The target is a bacterial Trp operon repressor homolog: MKPHWHKFLSLCLKAKNQTELSQLLDCFLTIEEKNDIADRYTIIQELLKEKLTQRDIALKYHVSIAKITRGSNALKSLSDNTIQFLKKNMVS

The starting design is an 86-residue minibinder: SNEGLSLRERLELLKREVDAADEVKAEEILGQAEAKIAAIRARLGGSEEAARQIKEVEDERKKKELASDAAFDREEERRKREIRAQ

Co-folded model of the target and the binder:
Amino acid sequence: MKPHWHKFLSLCLKAKNQTELSQLLDCFLTIEEKNDIADRYTIIQELLKEKLTQRDIALKYHVSIAKITRGSNALKSLSDNTIQFLKKNMVS
Amino acid sequence: SNEGLSLRERLELLKREVDAADEVKAEEILGQAEAKIAAIRARLGGSEEAARQIKEVEDERKKKELASDAAFDREEERRKREIRAQ
């Protein structure tokens, strides 16, 4: 992990609302990178819901199968506590 | 040709090439698992044996997906190092 990653996280936590966080992230992310993060959010949300197949997710949200696989693999590396946090906050 | 491309442009082209190959492989892995599951259901329906065999297919798919991601990541990093060394 690059040494300034922790400083970046700390800076994000100082944002007081979504508008401030968004403006902050504009300094660090290209439009393409933001779109990739948004796609990852959608993929993780649908994978946690366990209602759609991978092909259904790809069709509905116009995301590649490889991105869905990468999201699934990212979930496999998370602690149970992190999974429960994501379920609570991303799945209604 | 890559002869007029900046470092940034060369890295972007590499990413597109790797992403395209990654998608082809991801689709292949998924399609093979889907075909196996369909065959199991055609033969065994919703039986306990079908569920057990489907789980084995899904476990193997997940192993292949992990291995594939790791392989593409290693190759992309190797090629990035080569581009940056030029």
């Amino acid at each position: 992990m690059k040494p300034h990653w922790h400083k970046f996280l700390s800076l994000c936590l100082k944002a007081k609302n979504q508008t401030e966080l968004s403006q902050l992230l504009d300094c660090f992310l290209t439009i393409e990178e933001k779109n990739d993060i948004a796609d990852r959010y959608t993929i993780i949300q649908e994978l946690l819901k366990e209602k759609l197949t991978q092909r259904d997710i790809a069709l509905k949200y116009h995301v590649s199968i490889a991105k869905i696989t990468r999201g699934s693999n990212a979930l496999k590396s998370l602690s149970d506590n992190t999974i429960q946090f994501l379920k609570k906050n991303m799945v209604s | 040709s890559n002869e007029g491309l900046s470092l940034r442009e060369r890295l972007e082209l590499l990413k597109r090439e790797v992403d395209a190959a990654d998608e082809v492989k991801a689709e292949e892995i998924l399609g093979q698992a889907e075909a196996k599951i369909a065959a199991i259901r055609a033969r065994l329906g919703g039986s306990e044996e079908a569920a057990r065999q489907i789980k084995e297919v899904e476990d193997e798919r997940k192993k292949k997906e992990l291995a594939s991601d790791a392989a593409f990541d290693r190759e992309e990093e190797r090629r990035k190092r080569e581009i940056r060394a030029q």

The site is a mostly helical patch of the target, running from S64 to K76 and taking in R55. The binder's first helix covers target I65 and A66 and reaches R55 and R70, while its second lies along target T69, R70, N73 and K76. All structures and binding effects described here are inferred by computation, not observed in an experiment. Each candidate is built from the template, meaning the best design so far, and compared with it.

## Candidate 1

E34->R/K62->H scores far below the starting design. In the template, binder E34 forms a salt bridge with target R55, and binder K62 rests against target K76. The candidate has no reliable modelled placement. Setting one arginine against another is a plausible cause, though the histidine may contribute.

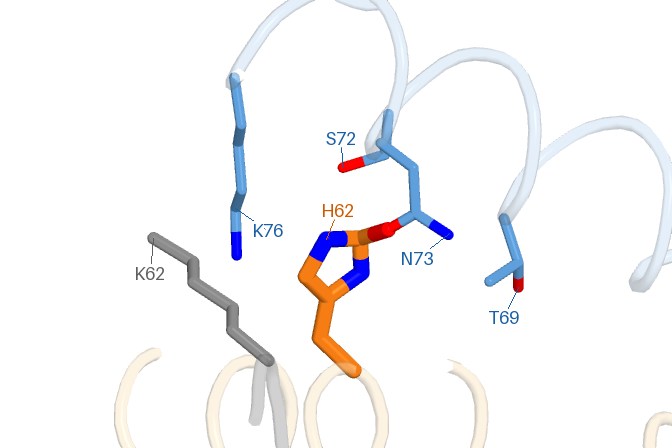
Binder K62->H near target T69, S72, N73 and K76, with the old side chain in gray, the new one in orange and target residues in blue. The close-ups each come from a single predicted structure, whose polar contacts are dashed; a bond that most other predictions lack is treated as absent in the text.

## Candidate 2

With S68->A/D69->E, predicted binding is improved. Binder position 69, on the second helix, keeps its salt bridge to target R70 and its hydrogen bond to target N73, and now also packs against that asparagine. Glutamate's extra methylene may give a better reach. Binder position 68 makes no lasting contact either way, but alanine could help by stabilizing the helix. Both substitutions enter the template.

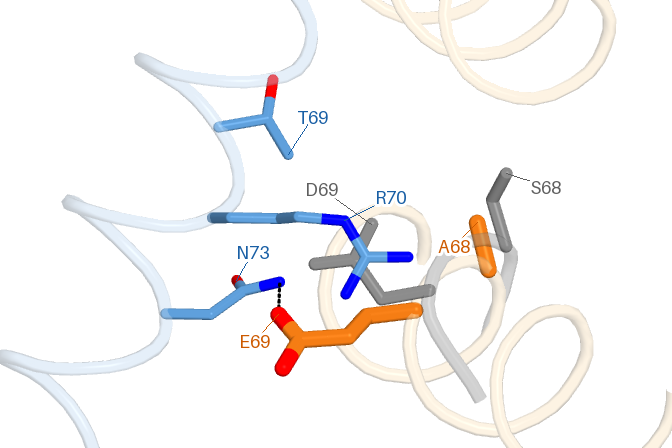
Binder S68->A/D69->E with target T69, R70 and N73.

## Candidate 3

A26->S/D73->R underperforms badly in silico. The template tucks A26 against target I65 and A66, and pairs its D73 with target R70. No trustworthy complex emerges for the candidate, perhaps because serine brings a hydroxyl into a nonpolar spot while arginine turns attraction into repulsion.

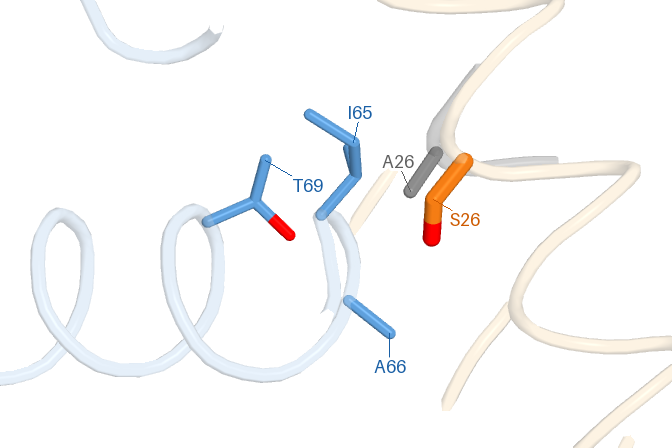
Binder A26->S beside target I65, A66 and T69.

## Candidate 4

E65->L/E69->P is expected to be a much weaker binder. Template E65 touches target T69 and N73 and forms a salt bridge with target K76, which leucine cannot do. Proline removes the carboxylate that engages target R70 and N73, and probably distorts the second helix too. The candidate cannot be placed with confidence.

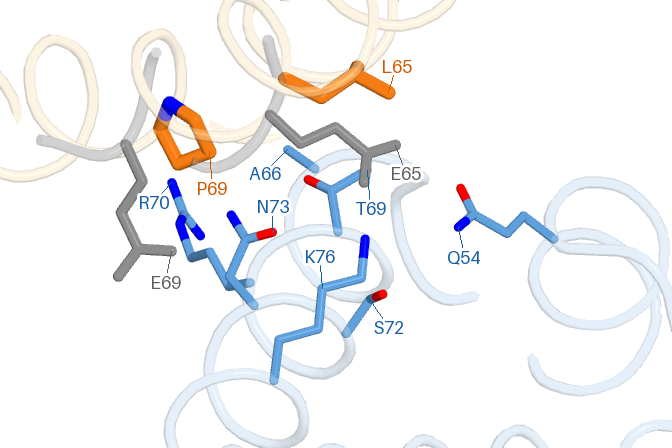
Binder E65->L/E69->P among target residues including T69, R70, N73 and K76.

## Candidate 5

Predicted binding is reduced by E34->D/F72->L. Binder D34 still makes the salt bridge to target R55 but no longer lies against it, suggesting that length matters here as well as charge. Binder position 72 only grazes target R70 with either side chain, though an effect from it cannot be excluded.

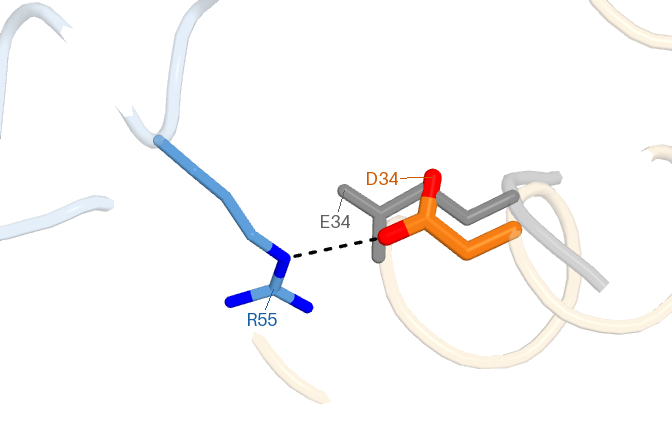
Binder E34->D next to target R55.

## Candidate 6

D22->Y/E69->D scores below the template. The tyrosine leans on target A66 and R70 but gives up a salt bridge to the latter. Binder D69 keeps its own bridge to target R70 while losing its packing and its hydrogen bond to target N73. Binder E23 also trades its contacts with target I65 for a hydrogen bond to target S64. Either substitution could account for the drop.

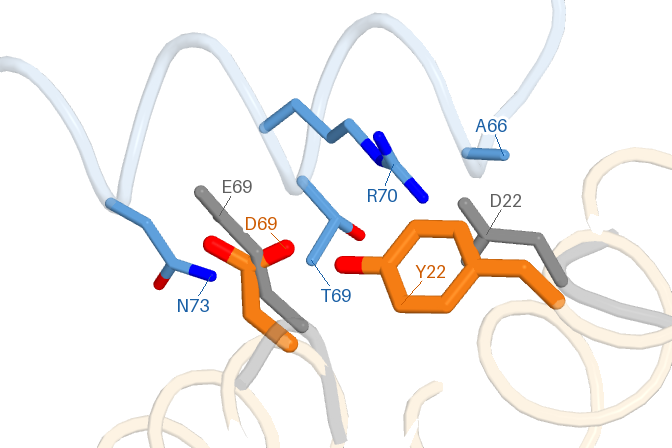
Binder D22->Y/E69->D with target A66, T69, R70 and N73.

## Candidate 7

D22->E/K62->Q outperforms the template in silico. Binder E22 preserves the contact with target A66 and the salt bridge to target R70. Binder position 62 leaves target K76 to hydrogen-bond with target N73, and removing a lysine from beside another lysine may ease repulsion.

Nearby, binder R61 gains a hydrogen bond to target Q54, while binder E65 loses its salt bridge to target K76. The gain cannot be assigned to either substitution alone, and both are carried forward in the new template.

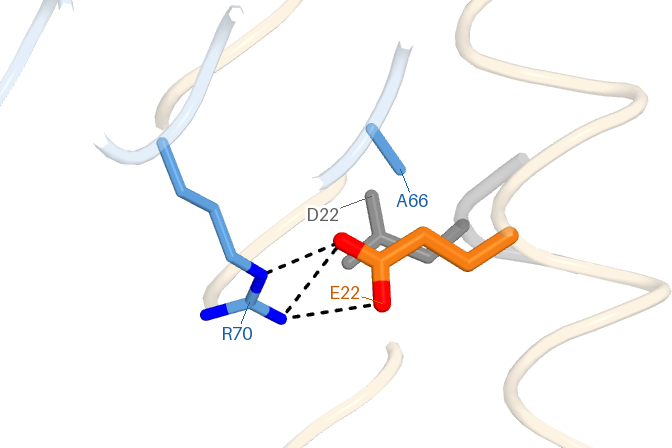
Binder D22->E beside target A66 and R70.

## Candidate 8

L30->H/E69->L sharply reduces predicted binding. In the template, L30 sits against target R55 and I65, and binder E69 holds target R70 and N73. The candidate is modelled in a different orientation, with its H30 at target S64, A66 and K67 and its L69 at target R55. Making a nonpolar contact polar, and a polar one nonpolar, seems to undo the original fit.

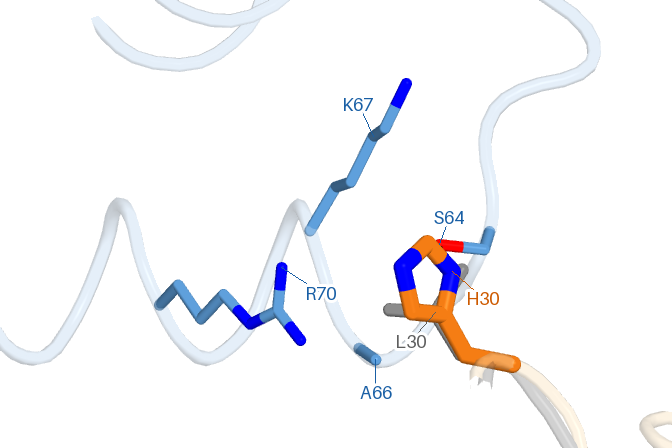
Binder L30->H near target S64, A66, K67 and R70, with the old binder laid onto the new pose.

## Candidate 9

G31->D/E65->R falls far below the template in silico. Binder D31 gains a salt bridge to target R55, which glycine hardly reached, but binder E27 loses its bridge to that arginine and binder E34 its packing there. Binder R65 stays against target T69 and hydrogen-bonds to target Q54 instead of N73, while binder R61 loses its bond to target Q54. The new contacts appear to displace existing ones.

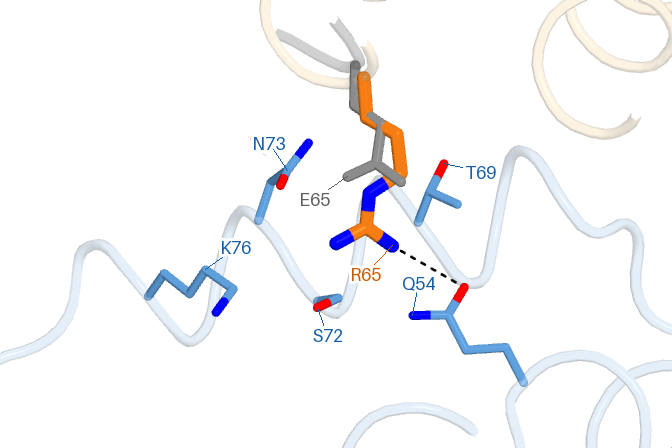
Binder E65->R with target Q54, T69, S72, N73 and K76.

## Candidate 10

Much weaker binding is expected from E23->R/D73->N. Template E23 hydrogen-bonds to the backbone of target I65 and A66, at the start of a helix, where exposed NH groups typically welcome a carboxylate. Arginine is poorly suited to that role, and neutral asparagine cannot replace binder D73's salt bridge to target R70. Either loss could explain why no dependable bound arrangement is found.

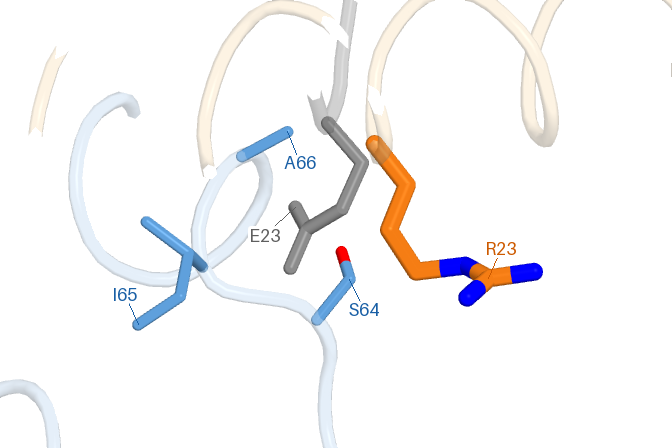
Binder E23->R at target S64, I65 and A66.

## Candidate 11

S1->N/V18->I leaves predicted binding essentially unchanged, and the template stays. Neither binder position, one at the N-terminus and one in the first helix, holds a steady contact before or after. Binder E27 loses its salt bridge to target R55, hinting that this particular bridge is dispensable.

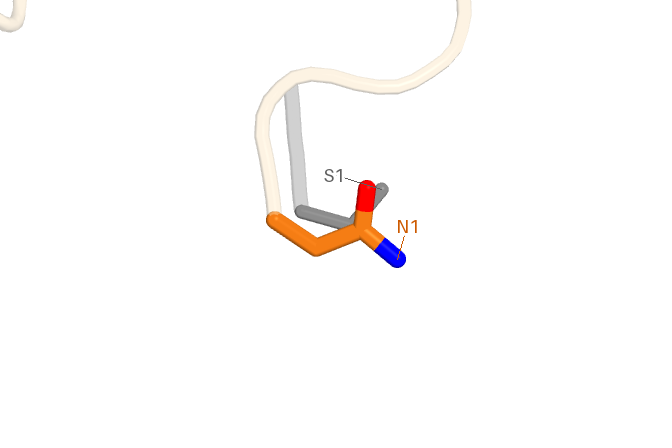
Binder S1->N, with no target residue close enough to draw.

## Candidate 12

R61->Y/L66->E scores far below the template. The tyrosine loses binder R61's hydrogen bond to target Q54 and finds no stable replacement. Binder E66 touches target N73 as leucine did, but binder Q62's bond to that residue disappears, as does binder E27's bridge to target R55. A disrupted polar network along the second helix may be responsible.

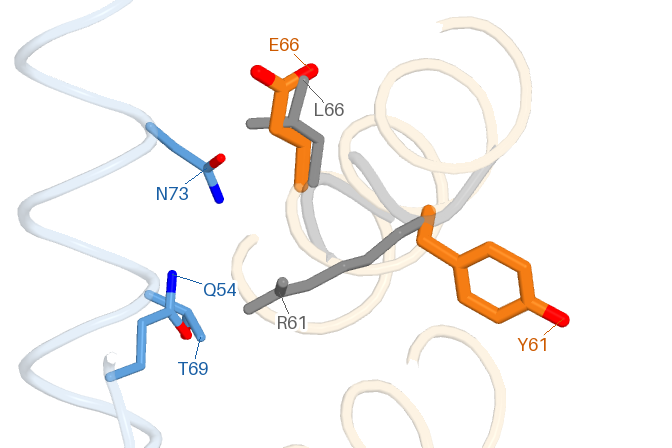
Binder R61->Y/L66->E near target Q54, T69 and N73.

## Candidate 13

R61->Q/E69->Y underperforms in silico. The shorter binder Q61 only brushes target Q54, without the hydrogen bond. Binder Y69 spreads over target A66, T69 and R70 and hydrogen-bonds to the threonine, yet target N73 loses its bonds to binder positions 62 and 69. The added aromatic contact apparently does not repay those losses.

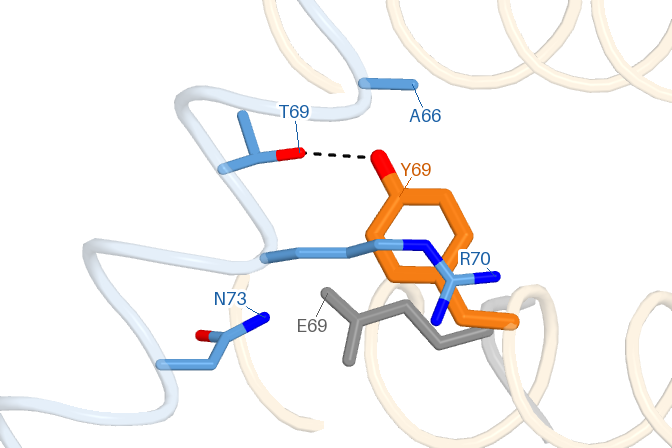
Binder E69->Y with target A66, T69, R70 and N73.

## Candidate 14

S1->N/Q53->R scores about level with the template and is not kept. Neither the binder's N-terminus nor its position 53, on the second helix, engages the target consistently in either design, which fits the neutral result.

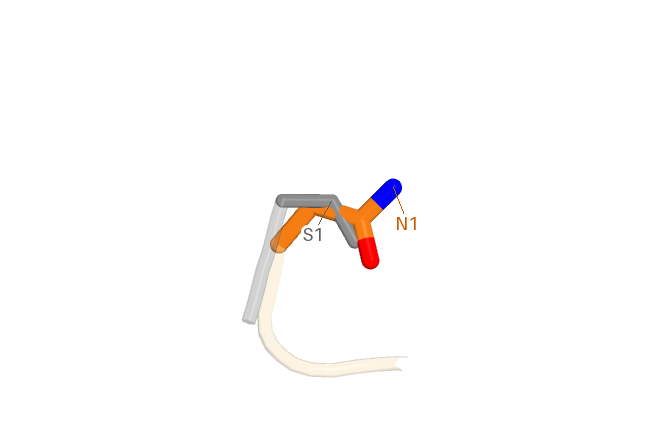
Binder S1->N, with no target residue in drawing range.

## Candidate 15

With E22->S/E34->Q, predicted binding is greatly reduced. These first-helix glutamates form salt bridges in the template, to target R70 and R55 respectively, and the candidate has no convincing docked structure. Glutamine keeps roughly the shape of glutamate, so lost charge is a likely factor, although serine also sacrifices reach.

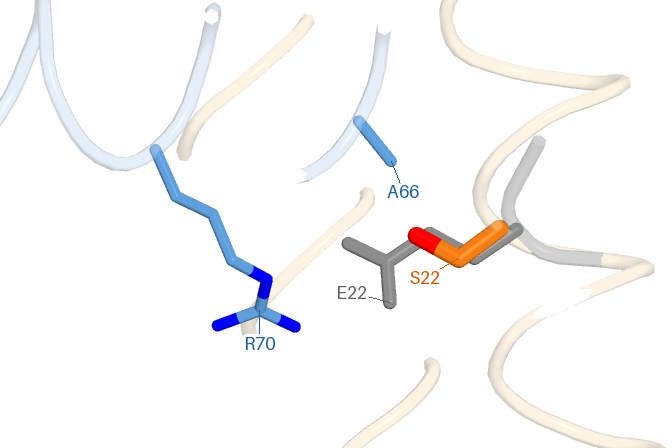
Binder E22->S beside target A66 and R70, with the candidate laid onto the template's pose.

## Candidate 16

L30->Y/E69->D is expected to bind far more weakly. Tyrosine may be too bulky for leucine's place against target R55 and I65, and aspartate may reach target N73 less well than glutamate. The candidate's placement is too uncertain for contacts to settle the matter.

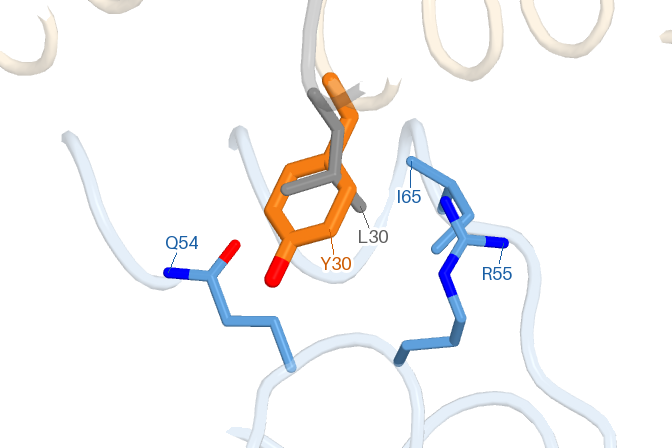
Binder L30->Y near target Q54, R55 and I65.

## The final design

The best design overall is candidate 7: SNEGLSLRERLELLKREVDAAEEVKAEEILGQAEAKIAAIRARLGGSEEAARQIKEVEDERQKKELAAEAAFDREEERRKREIRAQ

It carries D22->E/K62->Q/S68->A/D69->E and scores far above the starting design. Its confidently predicted interface also includes a salt bridge from binder K15 to target E32.

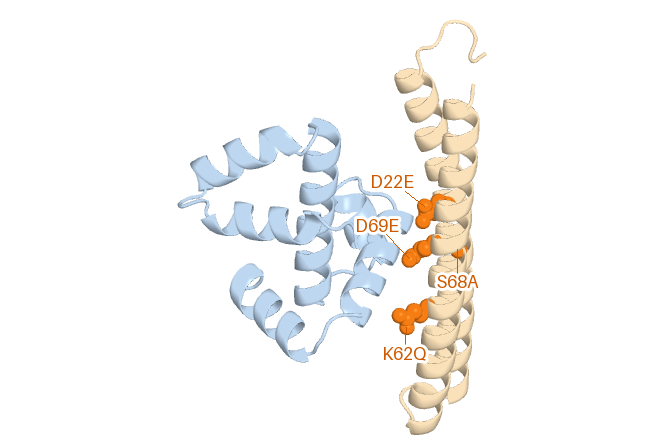
The whole final complex, with the target in pale blue, the binder in pale orange and side chains that differ from the start as orange spheres.

## What this target wants

The predictions favor an acidic binder face around a compact nonpolar patch, though paired substitutions make each position's role an inference. On the first helix, that means small A26 and aliphatic L30 over target I65, binder E23 at the backbone of target I65 and A66, and binder E34 against target R55. Target R70 is best met by binder E22, E69 and D73. On the second helix, the predictions favor R61 reaching target Q54, and hydrogen-bonding binder Q62, E65 and E69 around target N73, with binder L66 alongside.

They disfavor reversing or neutralizing the acids at binder positions 22, 23, 34 and 73, shortening E34 or E69, putting rings at position 30, and placing proline in the second helix. New contacts that displace established ones are also best avoided.